# Mutations in an antibody Fv modelled against a bacterial cyclic nucleotide-binding domain-containing protein

The surface covered by the Fv spanned an N-terminal loop, several strands and the adjoining helices of the target, a bacterial cyclic nucleotide-binding domain-containing protein. It combined hydrophobic side chains with acidic and basic ones. All structures and binding outcomes here were computed, not measured.

Target sequence: METGALGKVYQDGEIIVRQGEVGNAMYVIQAGKAEVVEEVNGKSVPLAVLGENDFFGEMALFENQVRSATVRALGAVRVLTVDKKTLLRRIQQDPTLAFRMLEHLCRRVRKLDTELGRIKTAQ

Starting design: VH: QVKLVQSGAEVKKPGASVKVSCKASGYTFSYYYFAWVRQAPGQGLEWIGEINRSTGYTNYAQKFQGRATMTADTSTSTVYMELSSLRSEDTAVYYCARENILLPGALVWGQGTTVTVSS VL: DIQMTQSPSSLSASVGDRVTITCQASQDIDYELNWYQQKPGKAPKLLIYYAEWLQSGVPSRFSGSGSGTDYTFTISSLQPEDIATYYCQQFWELPYTFGGGTKVEIK

Predicted structure:
């Protein structure tokens, strides 16, 4: 793992965010990968693989207080934890941070739209 | 390893400008600021400003507003700080440092660039 | 700007002594404070972030505490290699100001 970086390192398989738990923090992947998994009817459904610069847990900041999915490490991953107050203050200090986050979310939505289209045309 | 390598020492006359470079290598994460901090001989640390390398957004301490200009060249992984209208009290070691945008703390520092302003 | 009042400006102590340095912010900074160590001719080194979290690889004799406006940095047992100047820095609001520094020497 890179020296000279802040953040917590999670080892392979460690849970970073657990579905159904209350949280008031967002997370940003600084290095490595994490897997987003939804528990449906006792079965784990992989939703996405997140990498460097991806963030997760943002829903607790904007909508509800309950985590919508589980996020766990895929190999070693370094993750920054940011609470809502800190995020809002940093955005006020540098508004381009919000623009970068929006760009990232837009890319994620486009990726999901593409996959949905493939699923629909295969049925 | 992440390394910050700064340009060499500068000697300038009052009224001139100086441009210090800081080349950053060994990382791809985009949520970093590069801060500039100076230290006059025998004095403490003074924060000048910061630049978001990814977006070019800058923040300056009021004291340096209008005199300091920070820029980034993403193609060479280099950030720059230019200080204009130099005075003798600008004589200092100028450091670049990498800070996390979300949790500022400078773990990685350049070696420093000595700028001497004398007649 | 947030003013950081660091004290003392210098101190001299014996090996093994407990050393305490304080920083007072001109307003509440809610733990958003770093402590740096700087040896002569070298760049500063981050020891403690968020007032109390020890950076990886930093000896456990270093610690930080405090809240609100008042923060404390402690060396539990001074060692010869701890001769340096120590700085606090707030990162609550721009500009991220430093304290004036505390020069630590061995008697």
């Amino acid at each position: 793992m890179e020296t000279g970086a802040l953040g917590k390192v999670y080892q392979d398989g460690e849970i970073i965010v657990r579905q159904g738990e209350v949280g008031n923090a967002m997370y940003v992947i600084q290095a490595g990968k994490a897997e987003v998994v939804e528990e449906v009817n006792g079965k784990s459904v992989p939703l996405a693989v997140l990498g460097e610069n991806d963030f997760f847990g943002e829903m607790a900041l904007f909508e509800n207080q309950v985590r919508s999915a589980t996020v766990r490490a895929l190999g070693a991953v370094r993750v920054l934890t940011v609470d809502k107050k800190t995020l809002l203050r940093r955005i006020q200090q540098d508004p381009t941070l919000a623009f970068r986050m929006l760009e990232h979310l837009c890319r994620r939505v486009r990726k999901l739209d593409t996959e949905l289209g493939r699923i629909k045309t295969a049925q | 390893q992440v390394k910050l390598v700064q340009s060499g020492a500068e000697v300038k006359k009052p009224g001139a400008s100086v441009k210090v470079s800081c080349k950053a290598s060994g990382y791809t994460f985009s949520y970093y600021y590069f801060a500039w901090v100076r230290q006059a001989p025998g004095q403490g640390l003074e924060w000048i400003g910061e630049i978001n390398r990814s977006t070019g957004y800058t923040n300056y301490a009021q004291k340096f507003q209008g005199r300091a200009t920070m820029t980034a060249d993403t193609s060479t992984s280099t950030v720059y700080m230019e200080l204009s209208s130099l005075r003798s009290e600008d004589t200092a070691v100028y450091y670049c440092a990498r800070e996390n945008i979300l949790l500022p703390g400078a773990l990685v520092w350049g070696q420093g660039t000595t700028v001497t302003v004398s007649s | 700007d947030i003013q950081m009042t660091q004290s003392p400006s210098s101190l001299s102590a014996s090996v093994g002594d407990r050393v305490t340095i304080t920083c007072q912010a001109s307003q509440d900074i809610d733990y958003e404070l770093n402590w740096y160590q700087q040896k002569p001719g070298k760049a500063p080194k981050l020891l403690i972030y968020y007032a109390e979290w020890l950076q990886s690889g930093v000896p456990s004799r270093f610690s930080g505490s405090g809240s609100g406006t008042d923060y404390t940095f402690t060396i539990s047992s001074l060692q010869p290699e701890d001769i340096a100047t120590y700085y606090c820095q707030q990162f609550w609001e721009l500009p991220y100001t430093f304290g004036g520094g505390t020069k630590v020497e061995i008697k």

Numbering is sequential along each chain. Binder residues carry the prefix VH or VL, and unprefixed residues belong to the target. In each round, a script mutated the incumbent, the best design so far.

## Round 1: VH L102F

Against the incumbent, VH L102F likely won on binding and was carried forward. In CDR-H3, leucine had packed against V28 and V82. Phenylalanine kept both and also reached M26, L87, L97 and M101, suggesting that the larger ring filled a hydrophobic pocket between strands and helices.

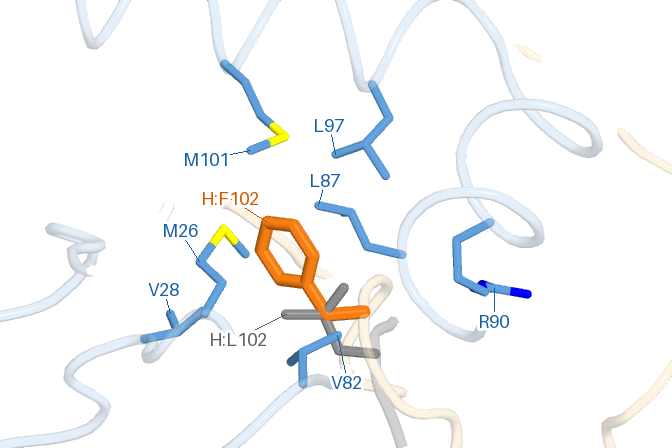
VH L102F is shown with M26, V28, V82, L87, L97 and M101, with the old side chain gray, the new one orange and target residues blue. Throughout, dashed lines are the polar contacts of just the one model drawn; a bond that most other predictions lack is treated as absent in the text.

## Round 2: VH S30Y

With VH S30Y, predicted binding ended up about as before, and the incumbent stayed. The CDR-H1 tyrosine preserved contact with N53 and added hydrogen bonds to N53 and H104. Losing those from VH S54 to R100 and VL Y50 to D83 may have offset the gain.

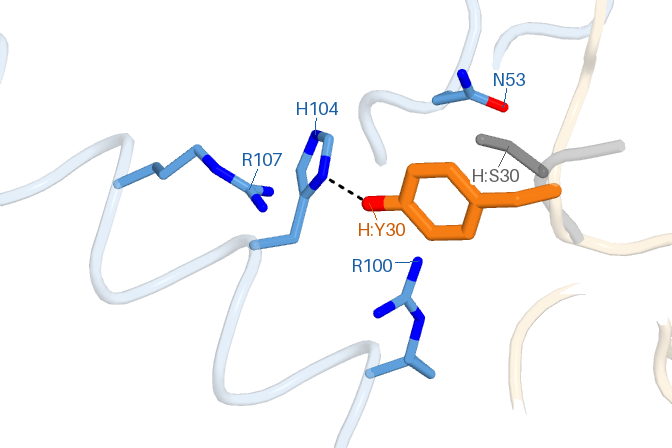
VH S30Y is shown with N53, R100, H104 and R107.

## Round 3: VH Y27R, VH S30F and VL Y50K

Swapped into the incumbent, VH Y27R, VH S30F and VL Y50K did not alter predicted binding and were dropped. The CDR-H1 arginine made new salt bridges with E2 and E52. The CDR-L2 lysine replaced a hydrogen bond to D83 with a salt bridge and also bonded to T86. However, VH F30 lost N53, and VH R98 released E2 and G4.

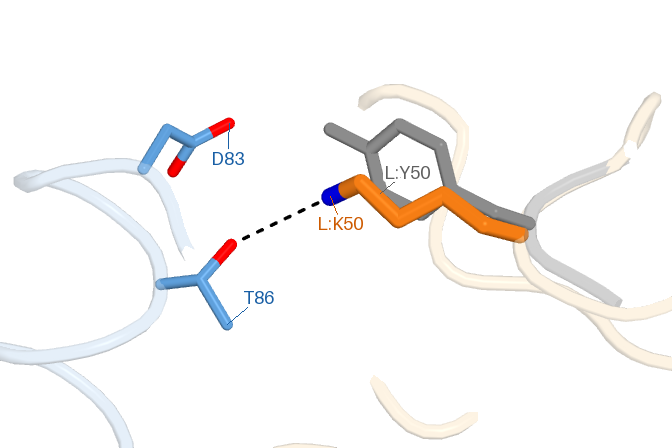
VL Y50K is shown with D83 and T86.

## Round 4: VL S56G

VL S56G likely tied with the incumbent on binding and was not kept. The CDR-L2 serine had only grazed R78, so glycine, which made no stable contact, apparently gave up little.

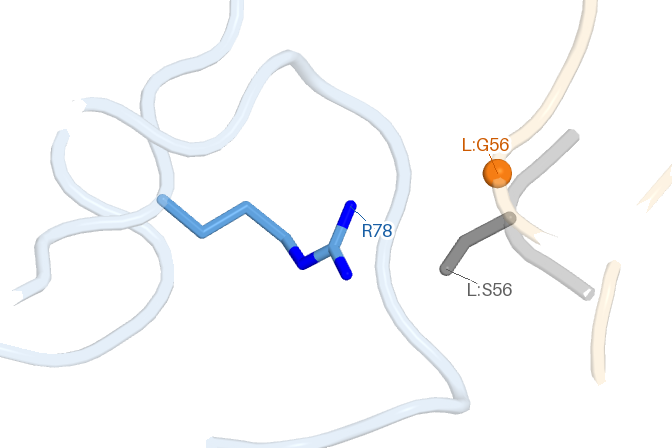
VL S56G is shown with R78.

## Round 5: VH I101A

As for VH I101A, the binder was predicted to bind better and became the incumbent. Like isoleucine, this CDR-H3 alanine packed against L97, but its backbone also hydrogen-bonded to R90. VH Y33 gained contact with R90, and VH F29 with V28. Less bulk may have let the loops settle closer.

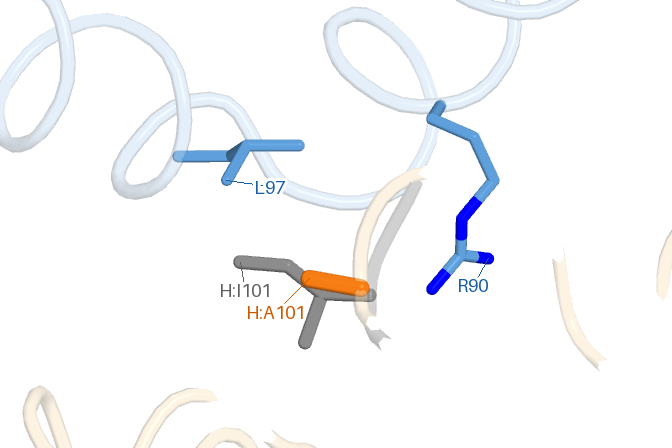
VH I101A is shown with R90 and L97.

## Round 6: VH S54E

Introducing VH S54E left predicted binding essentially unchanged, and serine was retained. In CDR-H2, a hydrogen bond to R100 became a salt bridge with added packing. The cost of desolvating the charges may have cancelled their attraction.

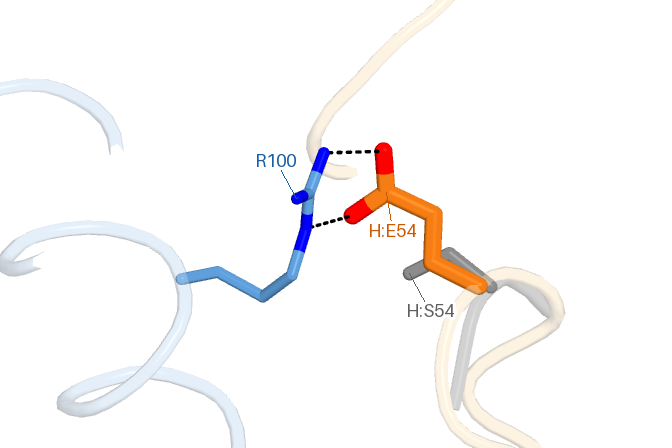
VH S54E is shown with R100.

## Round 7: VH R98E and VL S56Q

Against the incumbent, VH R98E with VL S56Q likely lost on binding and was discarded. Glutamine maintained the hydrogen bond that serine by then made to R78. Glutamate, at the base of CDR-H3, lost arginine's salt bridge to E2 and hydrogen bond to the G4 backbone. This charge reversal was the more plausible cause, though it was not tested alone.

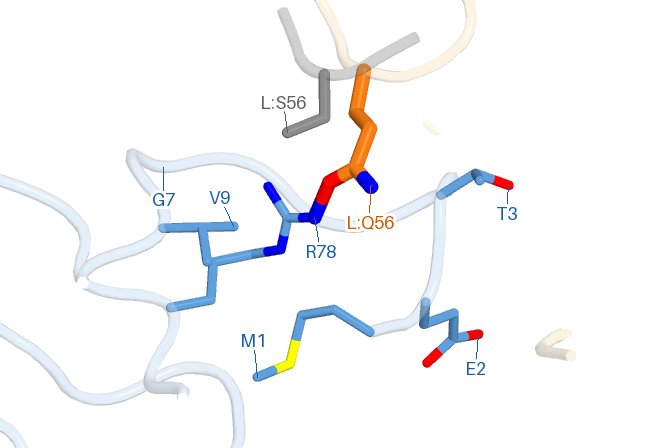
VL S56Q is shown with R78 and N-terminal residues including E2, G7 and V9.

## Round 8: VH T28N and VH Y31F

With VH T28N and VH Y31F, the binder was expected to bind about as well as before, so neither was kept. In CDR-H1, asparagine lost threonine's hydrogen bond to E52. Phenylalanine retained tyrosine's packing against L97 and R100 and added F55 and M101, possibly compensating.

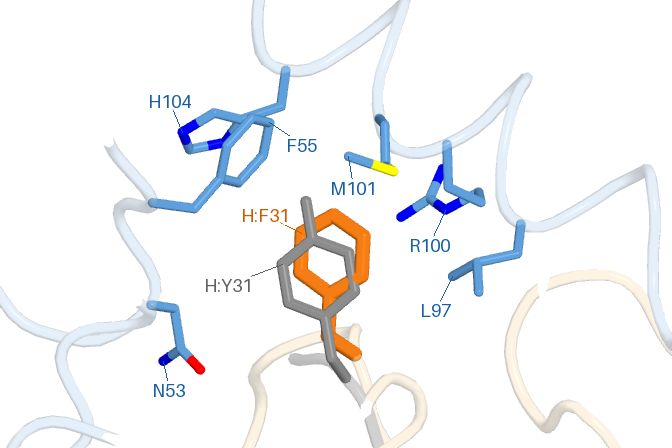
VH Y31F is shown with F55, L97, R100 and M101.

## Round 9: VH P104Y

Swapped into the incumbent, VH P104Y severely impaired predicted binding and was rejected. Both residues packed against R90, but the contacts around that arginine were rearranged: it lost VH Y33, VH E50 and VH A101 and gained VH F102 and VL E32. Proline's compact, rigid ring may have held CDR-H3 in a suitable shape.

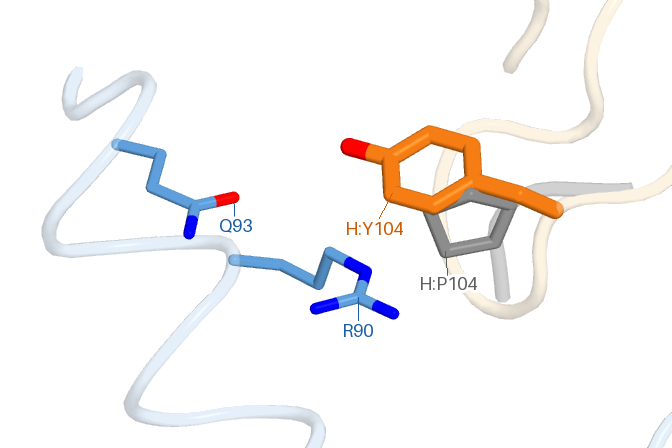
VH P104Y is shown with R90 and Q93.

## Round 10: VH L107D and VL Y96R

VH L107D with VL Y96R likely beat the incumbent on binding, and both were carried forward. The CDR-H3 aspartate kept leucine's contacts with G4 and A5 but lost L6. The CDR-L3 arginine kept tyrosine's hydrogen bond to Q93 but traded the one to R90 for a nearby like charge. R90 switched its salt bridge from VH E50 to VL E32. These contacts did not readily explain the improvement.

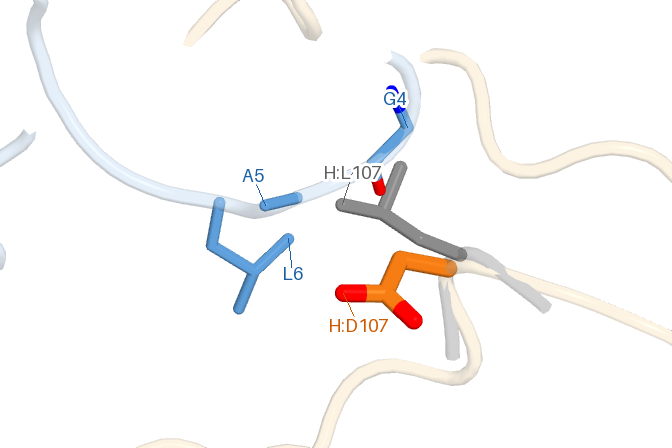
VH L107D is shown with G4, A5 and L6.

## Round 11: VH N52D, VH G105A and VL L94G

As for VH N52D, VH G105A and VL L94G, predicted binding ended up better, and all three entered the incumbent. The CDR-H2 aspartate gave up asparagine's hydrogen bond to D94, now a like-charged neighbour, but formed a salt bridge with R100. The CDR-H3 alanine packed against L6, which glycine had only brushed, while CDR-L3 lost leucine's contact with Q93. Either new contact could have helped, but no mutation was isolated.

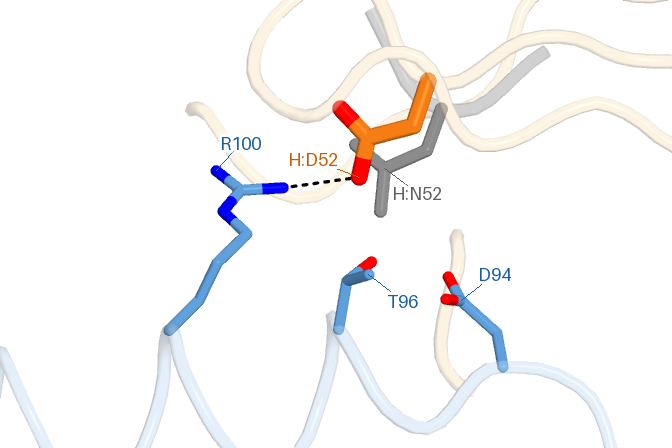
VH N52D is shown with D94, T96 and R100.

## Round 12: VH Y57R and VH F102L

Introducing VH Y57R and VH F102L weakened predicted binding, and the incumbent stayed. The CDR-H2 arginine preserved packing against D94, adding a salt bridge to it and a hydrogen bond to the Q93 backbone. Leucine retained only V82 from the hydrophobic pocket, a loss that probably outweighed those gains.

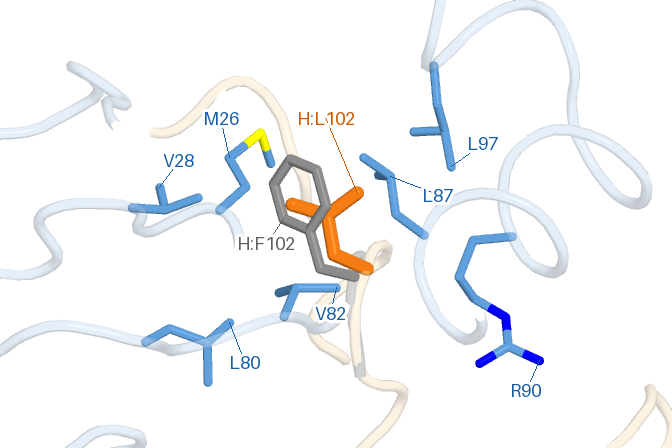
VH F102L is shown with M26, V28, V82, L87 and L97.

## Round 13: VH Y57V, VH F102R and VL Y49F

Against the incumbent, VH Y57V, VH F102R and VL Y49F likely lost heavily on binding and were discarded. No reliable bound arrangement emerged, so new contacts could not be assigned. Placing a charge in the hydrophobic pocket was a plausible cause. However, the mutations also removed the ring packed against D94 and the framework hydroxyl available to bond with the G7 backbone.

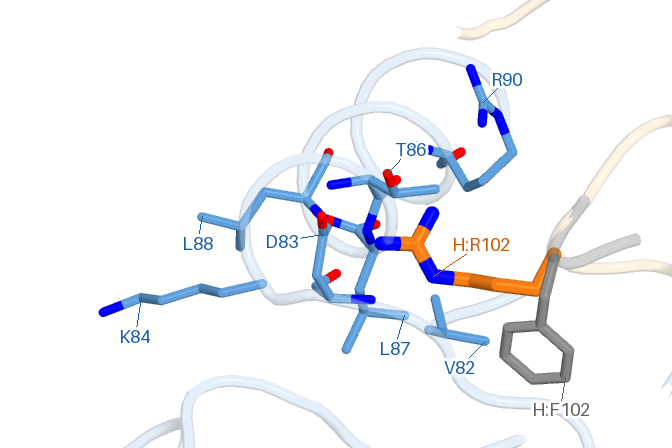
VH F102R, laid onto the earlier design's pose, is shown with V82, D83, L87 and R90.

## Round 14: VH T28F

With VH T28F, predicted binding ended up about the same, and threonine was retained. Phenylalanine lost the hydrogen bond to E52 and found no lasting partner. As in round 8, that bond appeared dispensable.

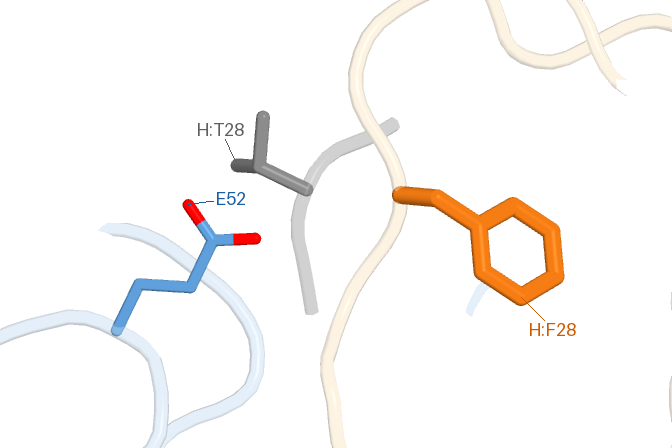
VH T28F is shown with E52.

## Round 15: VH Y33L

Swapped into the incumbent, VH Y33L made little difference to predicted binding and was dropped. The CDR-H1 tyrosine had packed against and hydrogen-bonded to D94, which leucine scarcely reached, suggesting that these contacts contributed little.

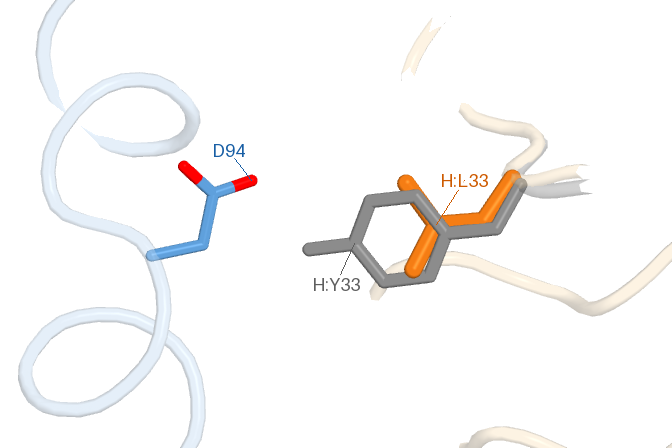
VH Y33L is shown with D94.

## Round 16: VH Y31K and VL Y49H

VH Y31K with VL Y49H likely fell far behind the incumbent on binding and was rejected. The binder shifted on the target. Lysine formed a salt bridge with D54 but lost tyrosine's packing against L97 and R100. Histidine left L6 and G7 and only skimmed Q30 and L80. Losing either tyrosine could have unseated the Fv.

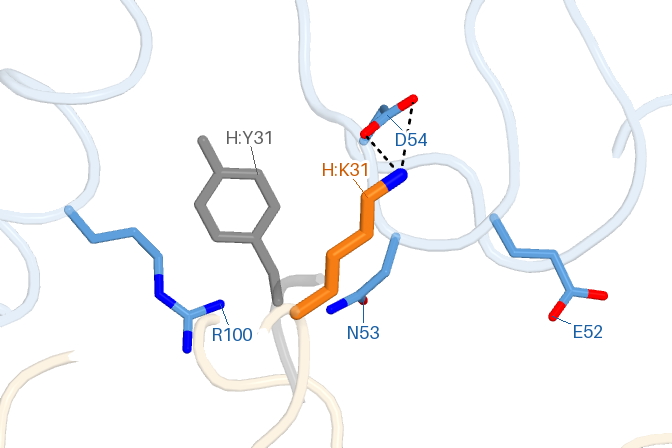
VH Y31K is shown with E52, N53, D54 and R100, with the old binder laid onto the new pose.

## Round 17: VH Y32F and VH F102V

As for VH Y32F and VH F102V, the binder was predicted to bind worse, and neither was kept. At VH position 32 in CDR-H1, both rings made only marginal contact. Valine, like leucine in round 12, reached only V82, again pointing to an underfilled pocket.

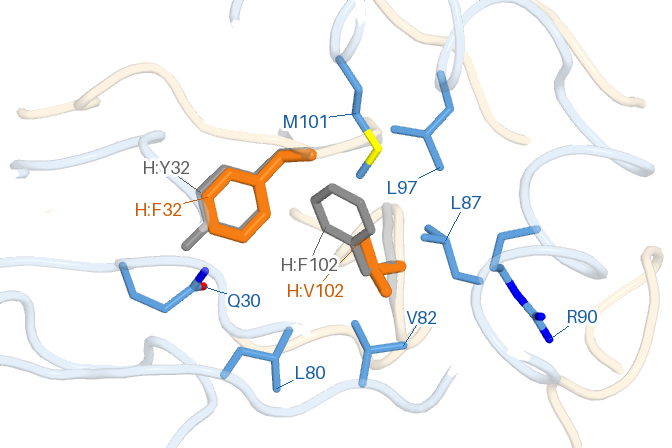
VH F102V and VH Y32F are shown with Q30, V82, L87, L97 and M101.

## The resulting design

The best design was the incumbent from round 11, carrying VH N52D, VH I101A, VH L102F, VH G105A, VH L107D, VL L94G and VL Y96R. Its interface was modelled with confidence, and it was predicted to bind far better than the starting design.

Final design: VH: QVKLVQSGAEVKKPGASVKVSCKASGYTFSYYYFAWVRQAPGQGLEWIGEIDRSTGYTNYAQKFQGRATMTADTSTSTVYMELSSLRSEDTAVYYCARENAFLPAADVWGQGTTVTVSS VL: DIQMTQSPSSLSASVGDRVTITCQASQDIDYELNWYQQKPGKAPKLLIYYAEWLQSGVPSRFSGSGSGTDYTFTISSLQPEDIATYYCQQFWEGPRTFGGGTKVEIK

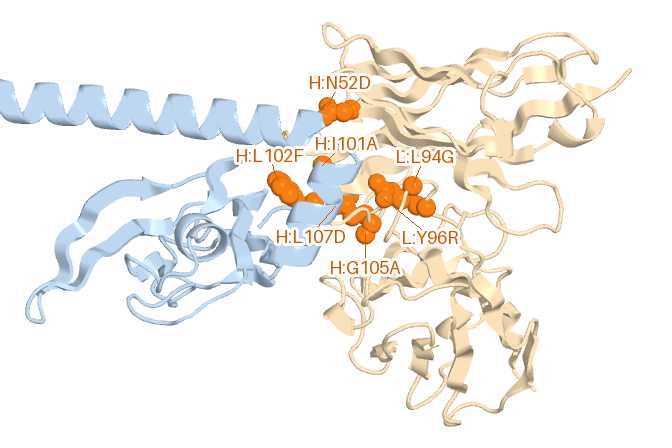
The final complex is shown with the target pale blue, the binder pale orange and side chains that differ from the start as orange spheres.

## What the target wants from a binder

The predictions most clearly favored phenylalanine at VH 102, filling the pocket formed by M26, V28, V82, L87, L97 and M101. Beside it, they favored a small alanine at VH 101 and proline at VH 104, against R90. They also supported, less directly, an aromatic ring at VH 31 against L97 and R100, and tyrosine at VL 49 against L6 and G7. Aspartate at VH 52 facing R100 and alanine at VH 105 facing L6 belonged to a favored combination, as did VH D107 with VL R96, but their individual contributions remained unknown.

The predictions disfavored tyrosine at VH 104 and combinations that put a smaller or charged residue at VH 102, glutamate at VH 98 near E2, or lysine at VH 31 with histidine at VL 49. VH 28, 30, 33 and 54 and VL 56 tolerated the substitutions tested singly, and an extra salt bridge or hydrogen bond at these positions was not enough to improve predicted binding.